Ranking nanobody variants against an OmpA-like domain

The target is an OmpA-like domain-containing protein from Cellvibrionales.

Target sequence: MEIAGHTDSRGNDDYNLQLSSERAEAVCAFLIQNGVDATRLTAKGYGEQQPVASNEAESRRAQNRRVEMRFC

Starting nanobody, numbered sequentially along the chain: QVQLQESGGGLVQAGGSLRLSCAASERLGDSDFMGWYRQAPGKEREFVATIDYGGNALYADSVKGRFTISRDNAKNTVYLQMNSLKPEDTAVYYCAALRVEPSYVYFYWGQGTQVTVSS

Modelled complex:
């Protein structure tokens, strides 16, 4: 199970990659601290590179600002 | 301040079912995680299940196949359907929510609801 972090397309690419990684790691750390086996989880930030909606409007950009669980 | 309120706990015979609910006092956002944790007398709190905003779920091995987590994002509510209950499932069940923001993650806990499974 991967905890995947994402941003919308606003801002600097390197900053967005770091931000999305920090979000994924924070969620992952909480789960591990509360009893999820660390070997079941990985954390990865994808920055703005994997949108699920258009980045042209705020209501759609909000869908790209996400943390999600993904099967590996 | 987000407040979480659990309901649906109670006393049930082994083999029975219960459905827990946890309502958040306000919308948590589009990237939150909600979940269930439990603590039996004399034991540390343990993970039961978590669900992301999109409905992807993760379960503890001890409940997999018997428990189902789900959510209603319009109601800011997470559910735990507990089937085939065993005496070992007896615990206080706590709801937790993670509110994911651009710069930080906030953590919220409910007050808990008692589940007692008799043989």
């Amino acid at each position: 199970m991967e905890i995947a972090g994402h941003t919308d397309s606003r801002g600097n690419d390197d900053y967005n990659l770091q931000l999305s990684s920090e979000r994924a790691e924070a969620v992952c750390a909480f789960l591990i601290q509360n009893g999820v086996d660390a070997t079941r989880l990985t954390a990865k930030g994808y920055g703005e590179q994997q949108p699920v909606a258009s980045n042209e409007a705020e209501s759609r950009r909000a869908q790209n600002r996400r943390v999600e669980m993904r099967f590996c | 301040q987000v407040q979480l309120q659990e309901s649906g706990g109670g006393l049930v015979q082994a083999g029975g079912s219960l459905r827990l609910s946890c309502a958040a006092s306000e919308r948590l956002g589009d990237s939150d995680f909600m979940g269930w944790y439990r603590q039996a007398p004399g034991k540390e709190r343990e993970f039961v299940a978590t669900i992301d905003y999109g409905g992807n779920a993760l379960y503890a091995d001890s409940v997999k196949g018997r428990f189902t987590i789900s959510r209603d994002n319009a109601k800011n509510t997470v559910y735990l359907q507990m089937n085939s209950l065993k005496p070992e499932d007896t615990a206080v069940y706590y709801c937790a929510a993670l509110r994911v923001e651009p710069s930080y993650v906030y953590f919220y806990w409910g007050q808990g609801t008692q589940v007692t499974v008799s043989s």

All structures and outcomes here are computed predictions, and none has been checked in the laboratory.

The first mutant changes the binder's alanine 57 to tryptophan in CDR2 and phenylalanine 107 to proline in CDR3. Ala57 only grazes target Met1 and Met69, while Phe107 rests on target Phe30. The pair outperforms the start in silico and becomes the reference, the design on which further edits are made and judged. Trp57 reaches target Phe71, and Pro107 stays against Phe30. CDR3 also resettles, bringing binder Val100, Pro102 and Val105 against target Val27, Leu19 and Phe30, respectively, while some other contacts lapse. The new aromatic contact or the loop's fit may help, but neither edit can be credited alone.

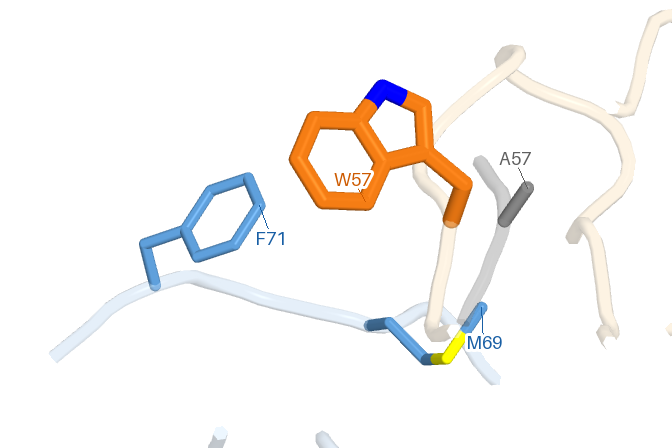
Alanine 57 to tryptophan, with the old side chain in gray, the new one in orange, and target Met69 and Phe71 in blue. Only one of the repeated predictions is pictured each time, with dashes for its possible hydrogen bonds; a bond that most other predictions lack is treated as absent in the text.

In CDR1, the next edit is serine 31 to glutamate. Ser31 lies against target Arg66. Predicted affinity is essentially unchanged, and the reference stays. Despite the arginines nearby, Glu31 finds no lasting partner. Binder Asp30 forms a salt bridge with target Arg65 but leaves Gln63, so gains and losses may cancel.

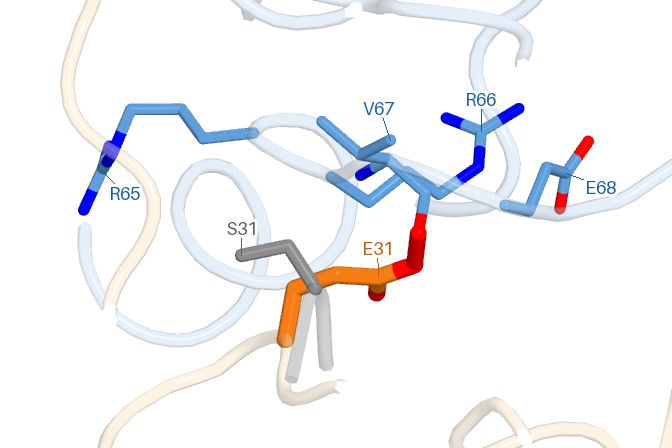
Serine 31 to glutamate, beside target Arg65, Arg66, Val67 and Glu68.

Changing serine 31 to arginine places the opposite charge at the same contact with target Arg66. This mutant also finishes level in the prediction and is set aside. Arg31 hydrogen-bonds to target Gln63 and still touches Arg66. The cost of ordering a long, positive side chain near other arginines may offset the new bonding.

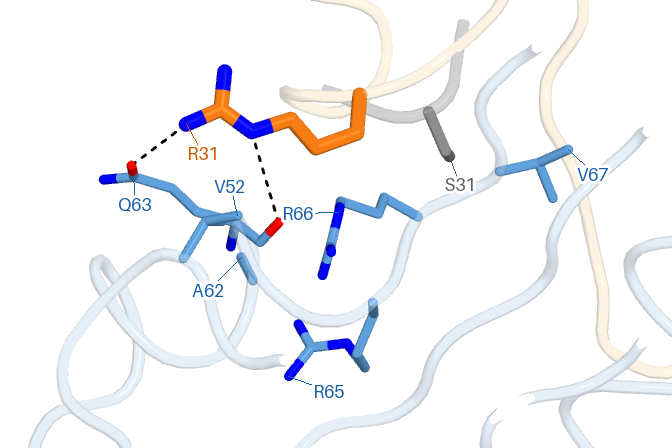
Serine 31 to arginine, with target residues including Gln63, Arg65 and Arg66.

Back in CDR2, tryptophan 57 to tyrosine shrinks the ring that meets target Phe71. There is no clear predicted gain or loss, so Trp57 remains. Tyr57 merely brushes target Met1 and Met69, while binder Val100 picks up target Val67. The Phe71 contact therefore seems dispensable, or at least easily compensated.

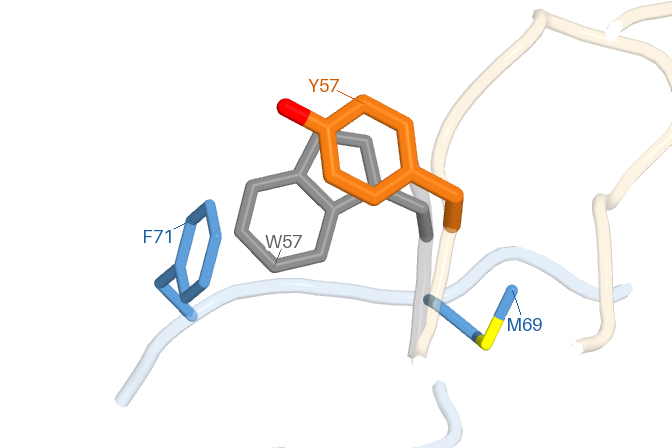
Tryptophan 57 to tyrosine, near target Met69 and Phe71.

Threonine 50 to serine removes a methyl group from a CDR2 residue that touches target Met69. The mutant ties with the reference in silico and is not kept. Ser50 hardly reaches Met69, and binder Leu58 leaves target Val36 and Arg40, but framework Phe47 trades target Gly35 for Leu31 and Asn34. Neighboring side chains appear able to absorb the change.

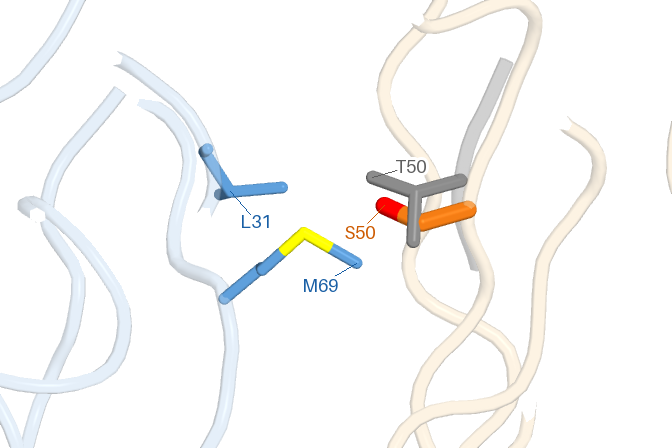
Threonine 50 to serine, with target Leu31 and Met69.

The next mutant combines aspartate 52 to phenylalanine in CDR2 with proline 102 to glutamate in CDR3. Asp52 touches target Met69 and hydrogen-bonds to its backbone; Pro102 sits against target Leu19 and shares a backbone hydrogen bond with Arg23. Predicted affinity decreases, and both edits are dropped. Phe52 contacts target Ile3 and Met69, but its ring cannot replace the hydrogen bond. Glu102 keeps a backbone bond to Arg23 without touching Leu19, and binder Phe33 loses target Glu68 and Met69. Disruption around Met69 is a plausible cause, though either edit could contribute.

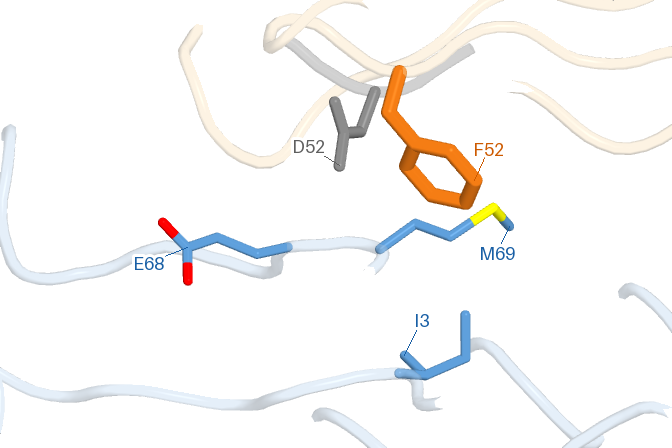
Aspartate 52 to phenylalanine, with target Ile3, Glu68 and Met69.

Leucine 58 to tyrosine comes together with proline 102 to asparagine. Leu58, in CDR2, leans on target Val36 and Arg40, while Pro102 meets target Leu19 and Arg23. The prediction barely moves, leaving the reference in place. Tyr58 shifts to target Met1, and Asn102 bonds to Arg23 through its backbone. Binder Tyr59 loses its bond to Arg40, whereas binder Phe33 and Trp109 gain target Ile3 and Asn34, respectively. This looks like an exchange of similarly useful contacts.

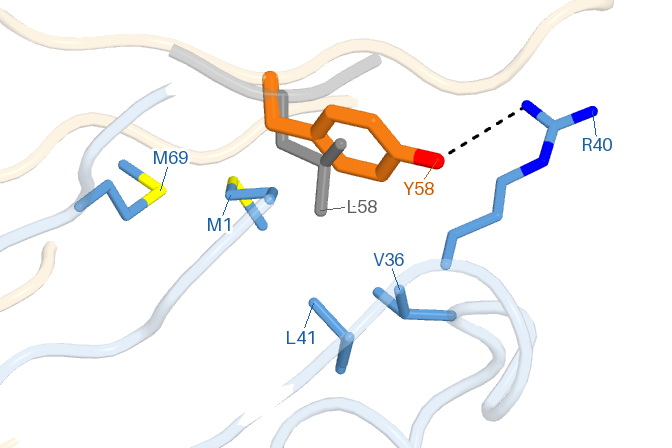
Leucine 58 to tyrosine, with target residues including Met1, Val36 and Arg40.

On its own, proline 102 to tyrosine puts an aromatic residue at that same contact with target Leu19 and Arg23. It comes out ahead in the prediction, and Tyr102 joins the reference. Its backbone bonds to Arg23, but the Leu19 contact disappears. Framework Trp109 gains target Asn34, while binder Val100 and Val105 lose target Val27 and Phe30. The asparagine mutant shows these shifts too, so the contacts do not explain the gain.

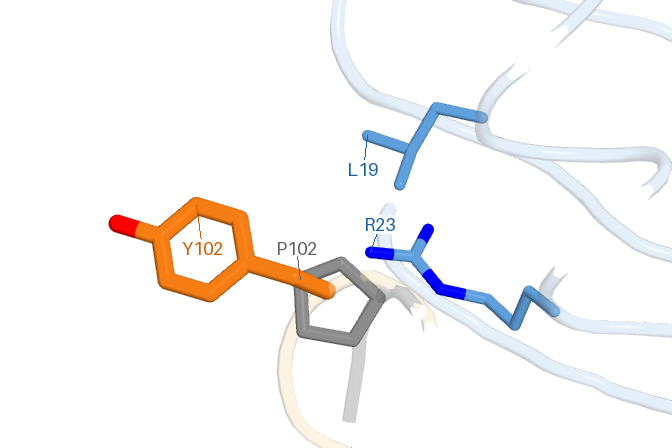
Proline 102 to tyrosine, beside target Leu19 and Arg23.

Tyrosine 59 to glutamine alters a CDR2 residue whose backbone hydrogen-bonds to target Arg40. Predicted affinity holds steady, and Tyr59 is retained. Gln59 makes the same bond, although binder Leu58 slips off target Val36. A contact made through the main chain probably depends little on the side chain attached.

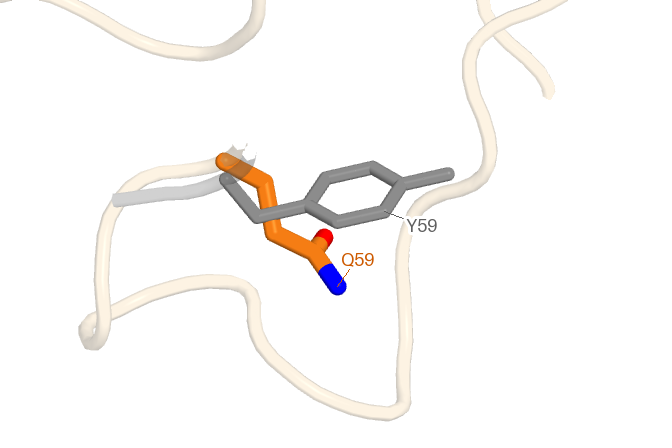
Tyrosine 59 to glutamine, with no target residue close enough to be drawn.

Threonine 50 to tyrosine enlarges a residue that, in the current reference, touches both target Leu31 and Met69. The computed result is a draw, so Thr50 stays. Tyr50 keeps only Leu31. Framework Tyr37 gains a hydrogen bond to the backbone of target Asn34, while binder Trp109 leaves target Phe30 and Asn34. Taken with the serine mutant, this suggests that position 50 tolerates a range of sizes.

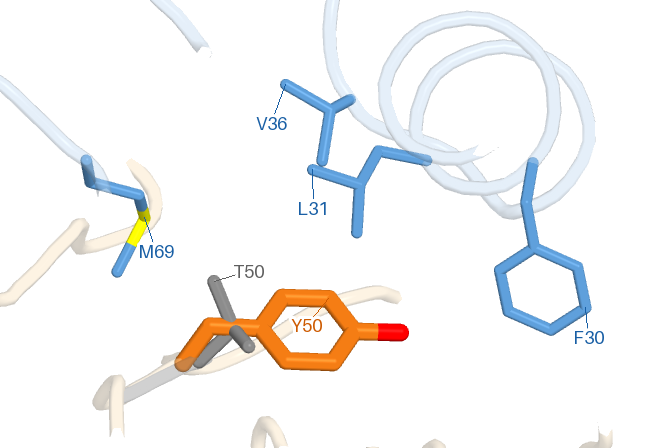
Threonine 50 to tyrosine, among target Phe30, Leu31, Val36 and Met69.

In CDR1, aspartate 30 to serine removes a charge from a residue that only skims target Gln63. The result is a predicted gain, and this mutant becomes the reference. Ser30 settles against target Arg66, while binder Phe33 gives up target Glu68. A small, neutral side chain may let the loop fit this stretch more closely, even though nearby arginines might seem to call for an acid.

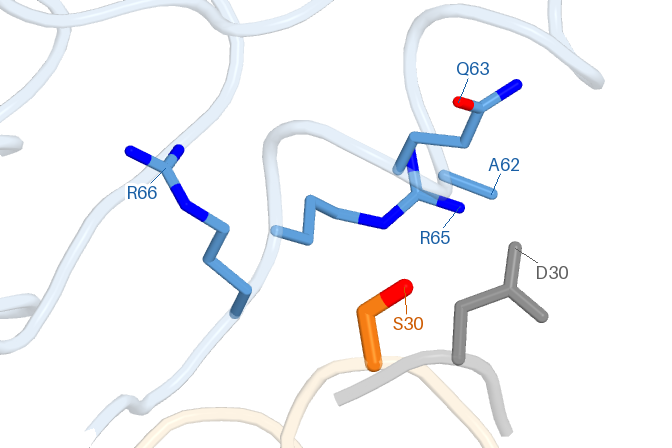
Aspartate 30 to serine, with target Ala62, Gln63, Arg65 and Arg66.

Proline 107 to leucine changes a CDR3 residue resting on target Phe30. The mutant underperforms in silico, and proline is kept. Leu107 still touches Phe30, but binder Trp109 loses both that residue and target Asn34, and binder Thr50 loses target Leu31. Proline's compact ring may shape the loop or leave room for Trp109 in a way that leucine cannot.

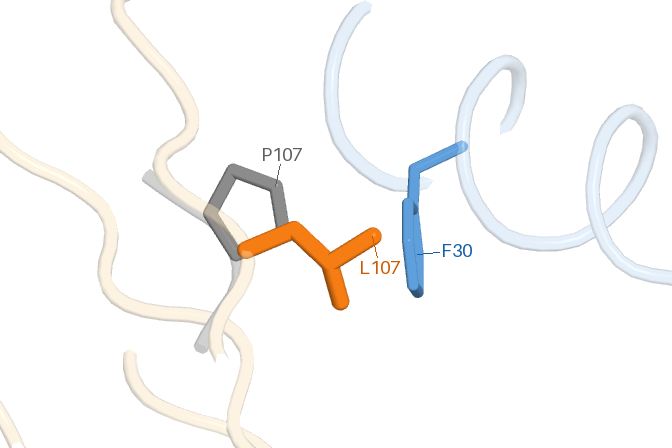
Proline 107 to leucine, next to target Phe30.

Nearby, valine 105 to tryptophan replaces a side chain lying against Ala26 and Val27 on the target's helix. Predicted affinity decreases sharply, so Val105 stays. Trp105 retains only Ala26. Binder Leu98 takes up Val27, but over in CDR1, Ser31 loses its hydrogen bond to the backbone of target Arg66. The bulky indole probably fits the helix poorly and disturbs how the rest of the binder sits.

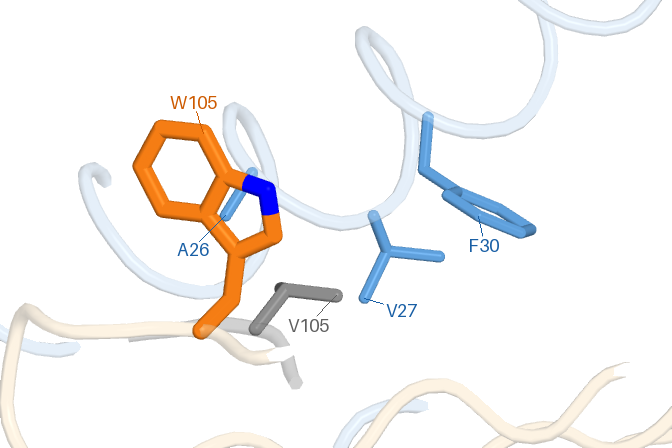
Valine 105 to tryptophan, with target Ala26, Val27 and Phe30.

Another mutant pairs serine 31 to phenylalanine with valine 105 to tyrosine. In the present reference, Ser31 hydrogen-bonds to the backbone of target Arg65, Arg66 and Val67, while Val105 touches target Ala26 and Val27. The pair comes out behind in the prediction and is discarded. Phe31 has no stable contact. Tyr105 keeps Ala26, exchanges Val27 for Phe30 and hydrogen-bonds to target Gln33. These additions may fail to repay the loss of serine's bonds, though bulk at 105 could also be responsible.

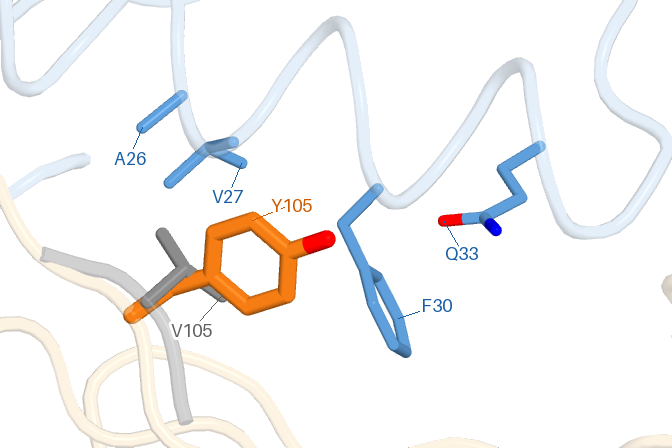
Valine 105 to tyrosine, with target Ala26, Val27, Phe30 and Gln33.

Serine 31 to arginine now appears alongside aspartate 52 to glutamate. Both original residues bond to the target's backbone, Ser31 from Arg65 to Val67 and Asp52 at Met69. A large predicted loss follows, and the reference is unchanged. Arg31 touches target Arg65 and Arg66 without serine's bonds, bringing like charges together at Arg65. Glu52 preserves the Met69 bond and also touches target Glu68. Arginine makes little difference in the earlier background, so it may cost more now that Ser31 has bonds to lose, but the longer acid at 52 cannot be excluded.

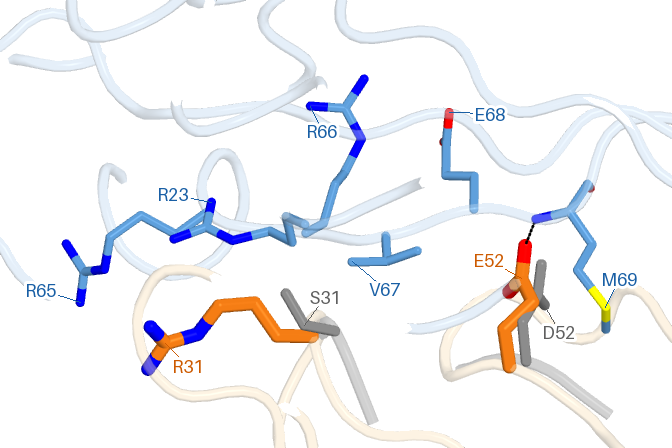
Serine 31 to arginine and aspartate 52 to glutamate, with target Arg23 and Arg65 through Met69.

The next edits are phenylalanine 33 to lysine in CDR1 and serine 103 to tyrosine in CDR3. Phe33 nestles among target Val27, Val67 and Met69, and Ser103 touches target Glu22. This mutant falls far behind in silico and is not carried forward. Its placement on the target is too uncertain for new contacts to be described. Putting a charge into a hydrophobic patch is a likely penalty, although the effect of Tyr103 is not separated from it.

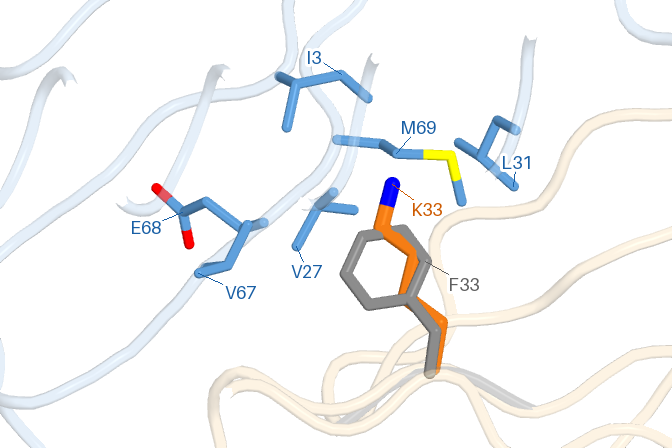
Phenylalanine 33 to lysine, overlaid on the reference pose, with target residues including Val27, Val67 and Met69.

Serine 31 to glutamate is combined with aspartate 52 to valine, replacing residues that bond to the target's backbone at Arg65 to Val67 and at Met69. Predicted affinity decreases steeply, and neither edit is kept. Glu31 forms a salt bridge with target Arg23, and Val52 still touches Met69, but both positions lose their backbone bonds. Binder Ser30 gains a backbone bond with target Val67, while binder Lys64 approaches the like-charged target Arg40. The new pairings apparently cannot offset these costs, and each edit's share is unknown.

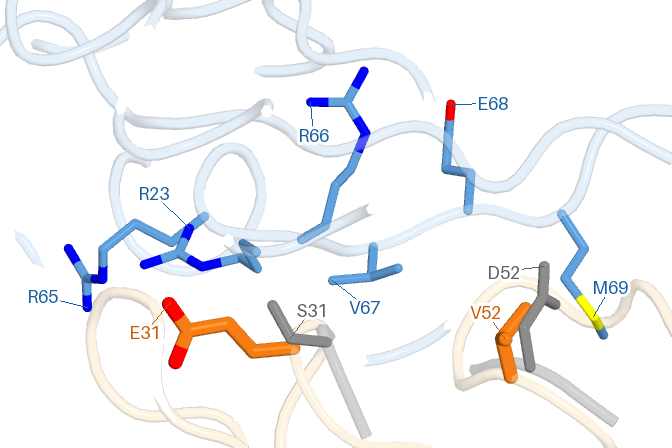
Serine 31 to glutamate and aspartate 52 to valine, with target Arg23 and Arg65 through Met69.

The best design overall carries aspartate 30 to serine, alanine 57 to tryptophan, proline 102 to tyrosine and phenylalanine 107 to proline. It far outperforms the start in silico, and its interface is modelled with confidence.

Final sequence: QVQLQESGGGLVQAGGSLRLSCAASERLGSSDFMGWYRQAPGKEREFVATIDYGGNWLYADSVKGRFTISRDNAKNTVYLQMNSLKPEDTAVYYCAALRVEYSYVYPYWGQGTQVTVSS

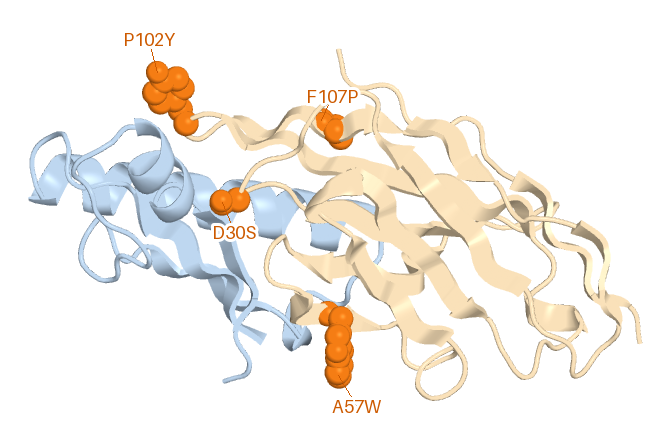
The final complex, with the target in pale blue, the binder in pale orange and the side chains that differ from the start as orange spheres.

Against this target, the predictions favor short polar side chains along the backbone from target Arg65 to Met69. Binder Ser31, Asp52 and Asn56 supply the hydrogen bonds, and serine is preferred to aspartate at position 30. Beside them, binder Phe33 covers the hydrophobic patch of target Val27, Val67 and Met69, where a nonpolar ring appears well suited.

Along the target's helix, the predictions favor compact residues, with binder Val105 against target Ala26 and Val27, and binder Pro107 sharing target Phe30 with binder Leu98 and Trp109. Tyrosine is favored at 102, although its modelled contact runs through the backbone. Binder positions 50, 57 and 59 accept the alternatives tried against the reference with little effect. The changes to avoid are larger side chains at 105 and 107 and, on the less direct evidence of paired edits, a charge at 33, hydrophobic residues at 52, and bulky or charged replacements for Ser31 once it bonds to the target's backbone.